# A nanobody against a Nocardia PPOX class enzyme

The nanobody covers a patch of short strands, loops and helix on a PPOX class probable F420-dependent enzyme from Nocardia. This surface mixes charged side chains with valines and a proline. All structures and binding effects here are inferred by computation, and none has been observed.

Target sequence: MALTLQERQEFLAQPHIGALAVAVAPDRAPLNVPIWYQYEPGGELWILTGVESVKLRRLRDAGRFSLMAQVLEPTVRYVTAEGPITRVEPMTDAMHREMAARYLPPDKVDPYLKFAESHGDQVAVFMRPEKWLSADLGDLSELG

Starting nanobody: EVQLVESGGGLVQAGGSLRLSCVASGITLSKRLLAWYRQPPGNERDWVATILDDSTYYADSVKGRFTVSRDNAKNTLYLQMNSLEPEDTATYYCWDLKSKIWGQGTLVTVSS

Here is the predicted structure of the unmutated complex.
Amino acid sequence: MALTLQERQEFLAQPHIGALAVAVAPDRAPLNVPIWYQYEPGGELWILTGVESVKLRRLRDAGRFSLMAQVLEPTVRYVTAEGPITRVEPMTDAMHREMAARYLPPDKVDPYLKFAESHGDQVAVFMRPEKWLSADLGDLSELG
Amino acid sequence: EVQLVESGGGLVQAGGSLRLSCVASGITLSKRLLAWYRQPPGNERDWVATILDDSTYYADSVKGRFTVSRDNAKNTLYLQMNSLEPEDTATYYCWDLKSKIWGQGTLVTVSS
């Protein structure tokens, strides 16, 4: 069953591991890698990546990306959002902390931010969701 | 020594235009991520525009009115500001992400 728009937005608002997909060339498979993302319902979806990364080069070339997230519990579901990149701005300390706090327990946030200081300069890349794909396959634990 | 020096600010009537410059020394601006920020009186510094190679990005509040560009031969970053509004009044700063250096800022005042 497809999810409603509200259900899709609420799903992505939860901190799932995203699958970033970015077009490369007509004769090449997309770049497809795991990534942390932030999303608030009704807003833009954003990711962090290194300023010199392959990810950013492909994102800039494509001008858009797709992000999918999925869970197996309590039901098997996925949501994909895709759209154009609307902004790229230098990552702020607040953005970095917000992203870390979304995925890590509170006591791991500061150690992570200190660890991440060695990973070079980053940018925030924002996307406006324009197209959605989703399915809910239900609670498969009831099959057996 | 790395320095970024902004210039071109001043007093302008609403609807007018200004071009800001940011001249770099001690670094070469080509192929760097550079940004313009602005700080309205009594407020925090806000992101305005980013340039990286040929890609440019703008805050919603300035999109369509401002254009960021770079002249590598002059080692200079520009911000062309058109259709200025009183809300654009701020001190404008250029920023180099790699060196983390700010310029001193140039004041833009837009009168109604």

Numbering runs sequentially along each chain, without an antibody scheme. Mutations are always in the binder, and each design is built on and compared with the baseline, the best design so far.

## CDR2 and its neighbours

What does D53->Q/D54->V/W95->Y do? D53 forms a salt bridge with target R60, D54 grazes that arginine, and W95 rests on target P90. Computed binding goes down sharply. Y95 still meets the proline, but Q53 and V54 find no steady partner, and binder L52 also loses R60. Removing two negative charges near an arginine may be the cost.

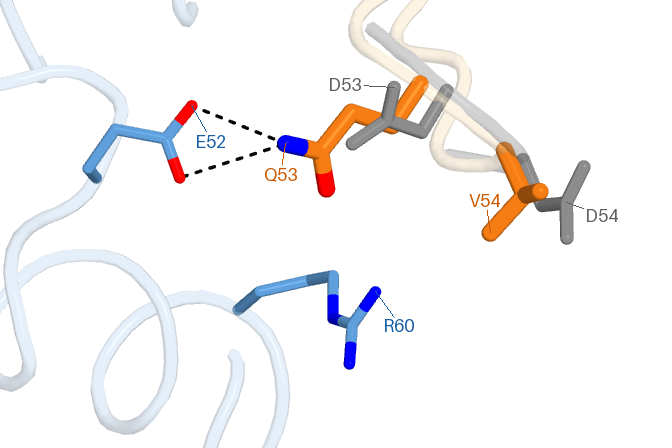
D53->Q/D54->V near target E52 and R60, with old side chains gray, new ones orange and target residues blue. Throughout, dashed lines are the polar contacts of just the one model drawn; a bond that most other predictions lack is treated as absent in the text.

How about L33->I/Y57->D? L33 lies against target V51 and P90, and Y57 against target R87 and V88. The design is far less likely to bind, by the model, which cannot place it confidently. Aspartate may be a poor substitute for a broad ring, though isoleucine's branching could also matter.

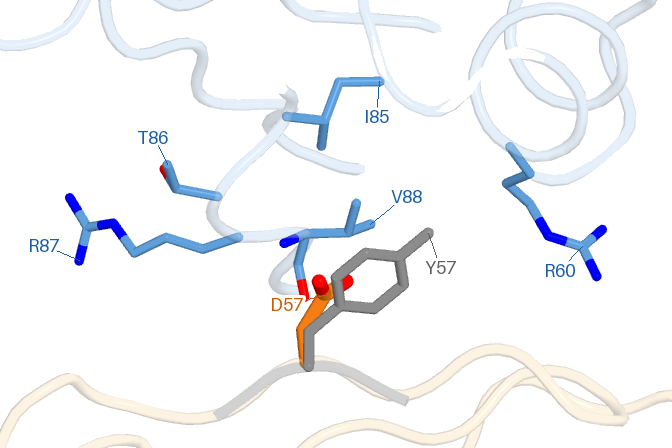
Y57->D beside target R60, R87 and V88.

Suppose those same two positions change along with T50, which hydrogen-bonds to the backbone of target V88: how does L33->M/T50->I/Y57->Q fare? It underperforms badly in silico, with no reliable pose. Isoleucine lacks threonine's hydroxyl and glutamine lacks the ring, so either loss could contribute.

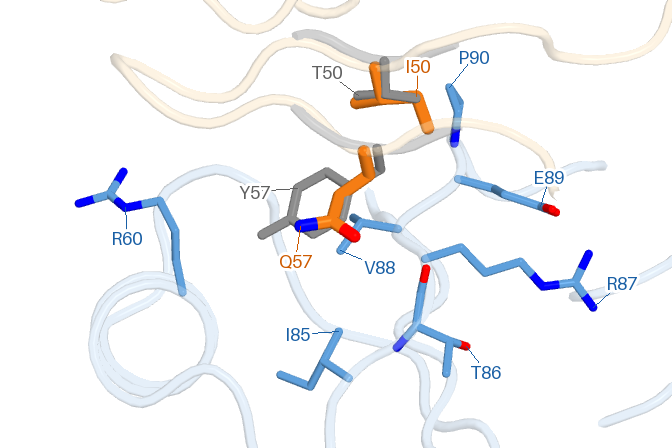
Y57->Q and T50->I along target R87, V88 and E89.

What follows from L52->Q/D53->Q? Both original residues touch target R60, L52 through packing and a backbone hydrogen bond, D53 through its charge. Predicted affinity falls steeply, and the binder's position becomes uncertain. Glutamine probably replaces neither the nonpolar contact nor the salt bridge.

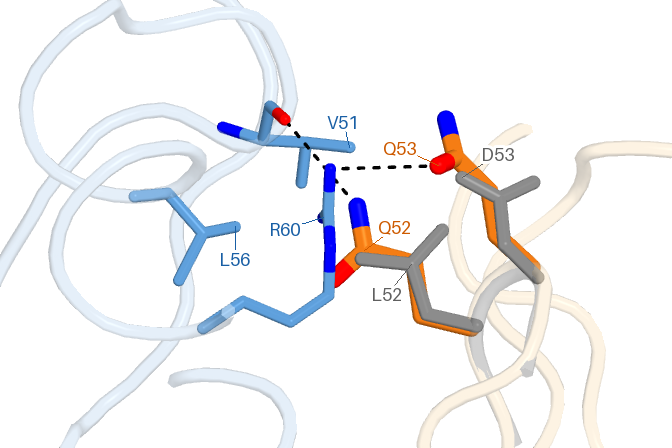
L52->Q/D53->Q near target V51, L56 and R60.

## The CDR2 and CDR3 contacts

Now consider Y57->W/K98->R, where Y57 covers target R87 and V88 and K98 only brushes target D121. Which way does it go? Computed binding goes up, and this becomes the baseline. W57 keeps both contacts and adds target R60, while R98 forms salt bridges with target E52 and D121. The wider ring and the new charge pairs may both help.

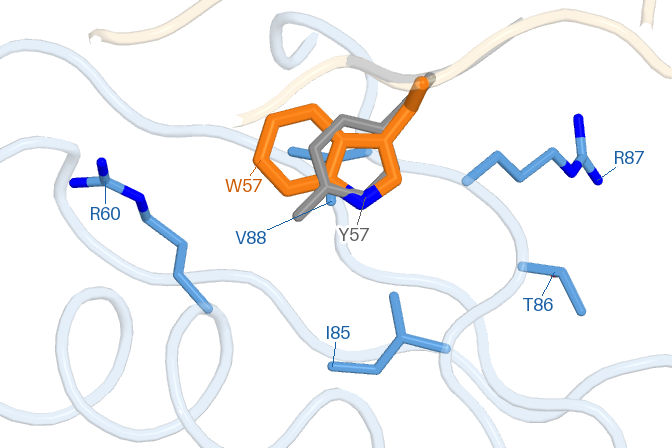
Y57->W among target R60, R87 and V88.

What happens with L52->T/S55->L/W57->F? L52 touches target V51, S55 hydrogen-bonds to target R60, and L52 and W57 also contact that arginine. The design outperforms the baseline in silico and replaces it.

The binder shifts on the surface. T52 touches target V51, L55 settles against target L56 and R57, and F57 meets target L56, R60 and V88. Framework Y37 gains a hydrogen bond to target E89. The salt bridges from D53 to target R60 and from R98 to target E52 disappear, so broader nonpolar packing plausibly outweighs them, though no single mutation can be credited.

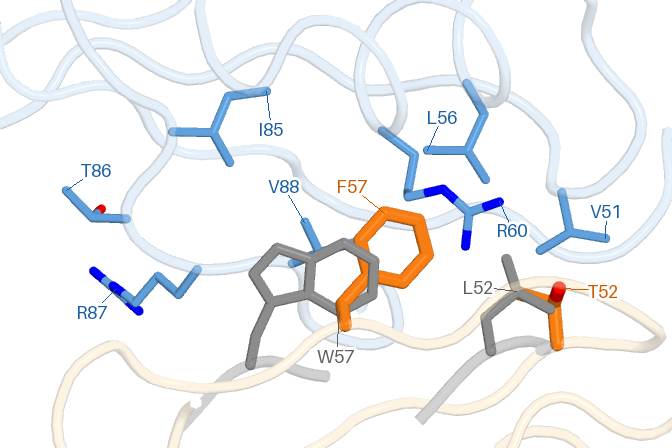
W57->F and L52->T near target V51, L56, R60 and V88.

How does the interface take L33->H/L97->W? L33 now touches target V51, P90, D121 and V123, and L97 touches P90 and D121. The pair is predicted to be very harmful. W97 reaches all four target residues, but H33 keeps only V51 and D121. A polar ring at 33 may suit this largely nonpolar spot poorly, or tryptophan may crowd it.

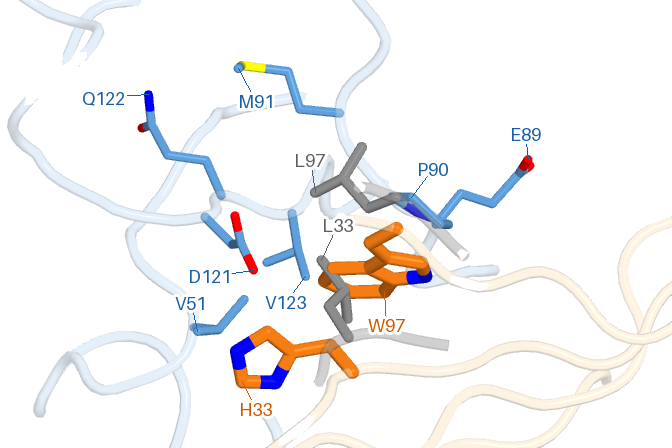
L97->W and L33->H around target V51, P90, D121 and V123.

And T52->W/D54->N/K100->Y? T52 sits on target V51, D54 pairs with target R57, and K100 lightly touches target D93. The design is much less likely to bind, by the model, and yields no trustworthy pose. Tryptophan may be too large here, and asparagine gives up the charge that attracts the arginine.

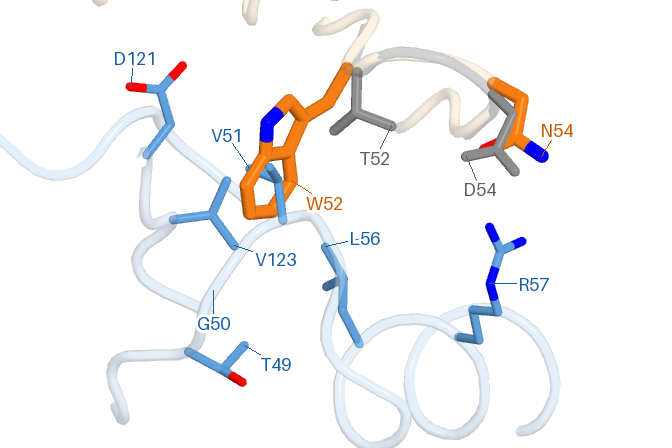
T52->W/D54->N near target V51, L56 and R57.

## CDR3 and the proline patch

Where does T52->S/L97->Q lead, with T52 on target V51 and L97 on target P90 and D121? Predicted affinity is essentially unchanged, so the baseline stays. S52 keeps the valine contact. Q97 keeps the proline and trades D121 for a hydrogen bond to the backbone of target M91. Both positions appear to tolerate these polar side chains.

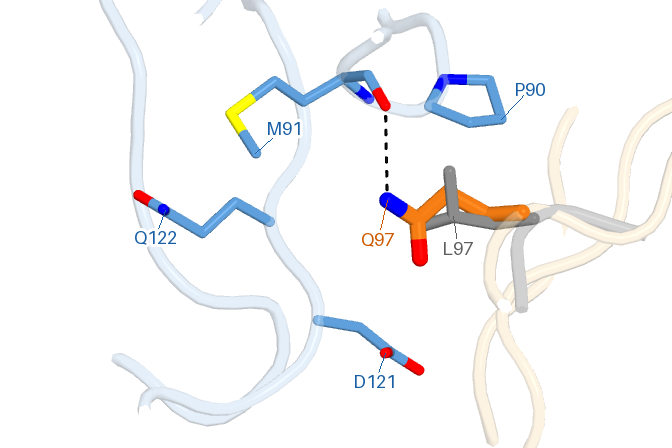
L97->Q beside target P90, M91 and D121.

Next is L97->N/S99->A, which replaces the same leucine and a serine with no steady target contact. What should we expect? Predicted affinity rises, and both mutations are carried forward. N97 touches only target P90, and A99 has no lasting partner either. The contacts do not explain the gain.

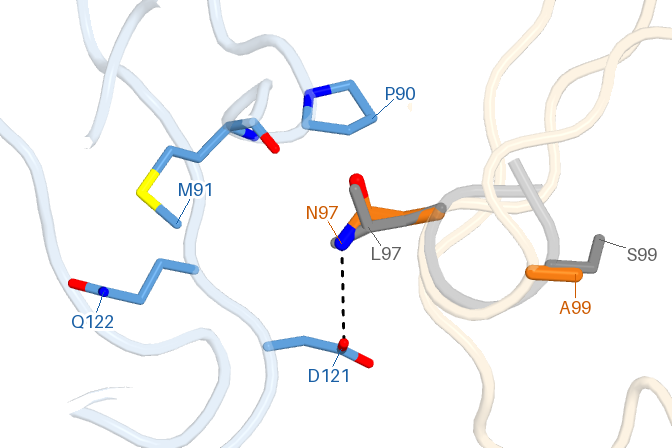
L97->N/S99->A near target P90, M91 and D121.

What of T50->L/N97->L, given that T50 hydrogen-bonds to the backbone of target V88 and N97 rests on target P90? Computed binding drops a long way. L50 packs against target V88, E89, P90 and V123, and L97 regains target D121. The extra contact seemingly cannot repay the lost hydrogen bond, although undoing the previous mutation at 97 may share the blame.

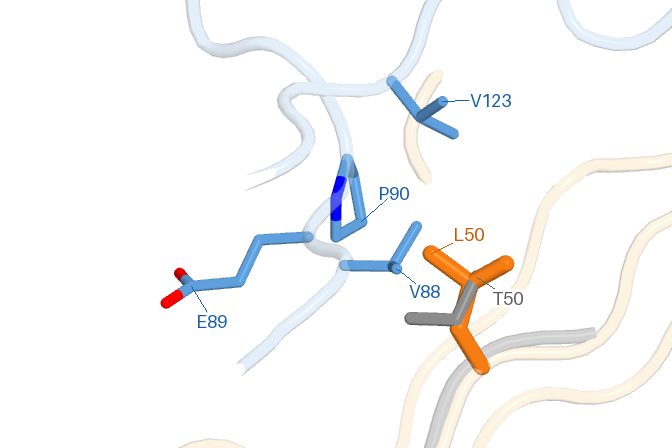
T50->L against target V88, E89, P90 and V123.

## The helices and the central strand

What comes of L55->W/K100->R? L55 lies on target L56 and R57, and K100 now forms a salt bridge with target D93. The design underperforms in silico. R100 preserves the bridge, while W55 keeps target L56 but swaps R57 for R60 and V88. Binder D54 loses its bridge to target R57, suggesting that the bulky ring unsettles the loop.

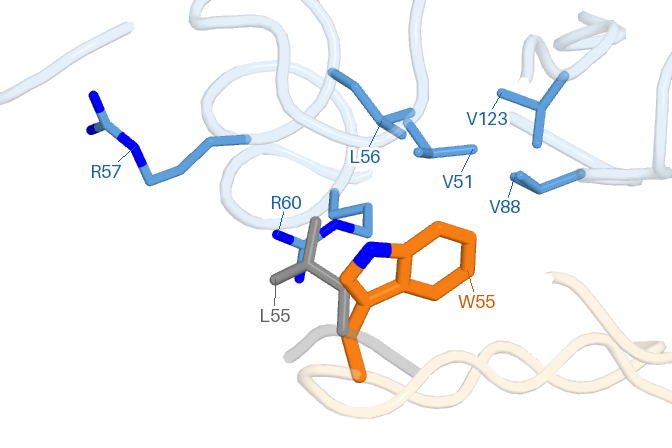
L55->W among target L56, R57, R60 and V88.

Take L55->I/F57->I/K100->I: how does isoleucine do in three places? L55 and F57 share target L56, with F57 also on R60 and V88, and K100 pairs with target D93. Predicted affinity falls heavily, and no dependable pose emerges. Nonpolar character alone is apparently insufficient when shape, a ring and a charge change together.

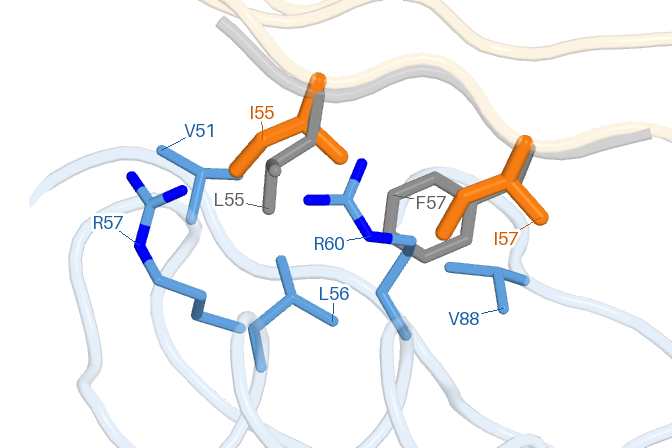
F57->I and L55->I near target L56, R57, R60 and V88.

What is the effect of L33->F/K100->F, replacing the leucine on target V51, P90, D121 and V123 and the lysine paired with target D93? It is predicted to be strongly harmful. F33 keeps all four contacts and adds target Q122, while F100 touches D93 without a salt bridge. The missing charge is a plausible cause, as is crowding at 33.

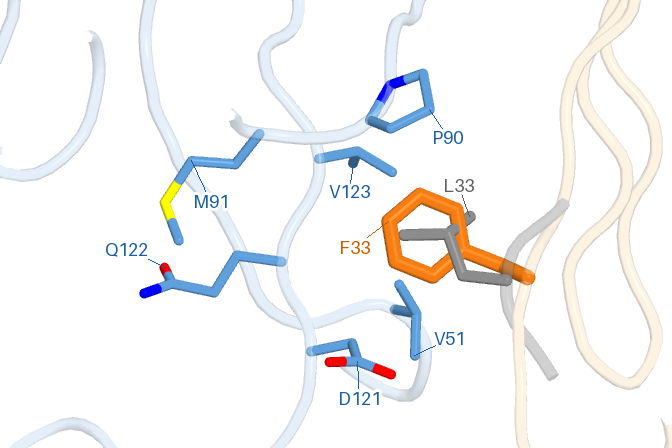
L33->F among target V51, P90, D121, Q122 and V123.

How does A35->W/T50->G turn out? A35 touches target P90, and T50 bonds to the backbone of target V88. Computed binding goes far down, leaving the pose unresolved. Tryptophan probably overfills alanine's space, and glycine has no hydroxyl to offer.

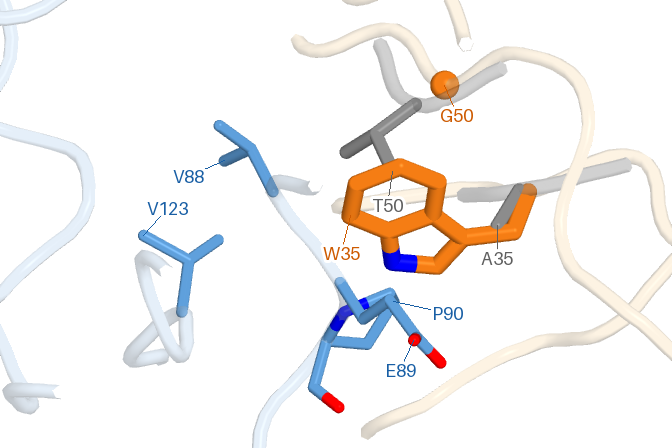
A35->W/T50->G near target V88, E89 and P90.

## The whole interface

The best design carries L52->T/S55->L/Y57->F/L97->N/K98->R/S99->A. It far outperforms the starting nanobody in silico, and its interface is confidently predicted.

Final nanobody: EVQLVESGGGLVQAGGSLRLSCVASGITLSKRLLAWYRQPPGNERDWVATITDDLTFYADSVKGRFTVSRDNAKNTLYLQMNSLEPEDTATYYCWDNRAKIWGQGTLVTVSS

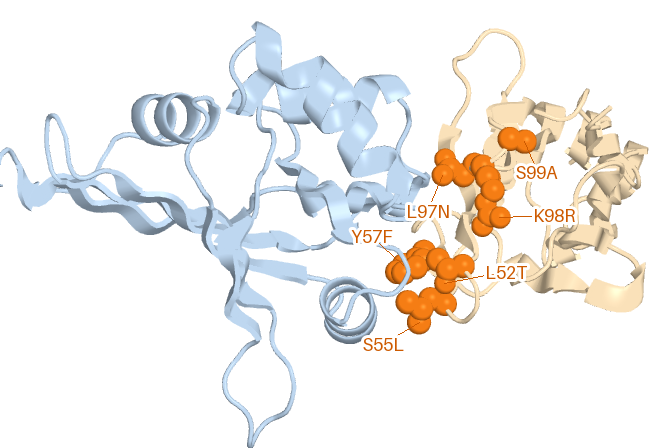
The final complex, with the target pale blue, the binder pale orange and the changed side chains as orange spheres.

Most mutations come in groups, so single-position preferences remain inferences. The predictions favor a snug nonpolar centre, with binder L33, A35 and W95 around target P90, and framework W47 and Y37 along target R87 to E89. They favor T50 for its hydrogen bond to the target V88 backbone, leucine at binder 55 against target L56, and an aromatic ring at binder 57 over target V88. Small polar residues suit binder 52 and 97.

Around the edge, the predictions favor complementary charges: binder D54 for target R57, binder R98 for target D121, and binder K100 for target D93. They disfavor designs that neutralize D54 or K100, replace L33 or T50, remove the ring at 57, or put tryptophan at 35, 52, 55 or 97, even where the substitutes touch more of the target.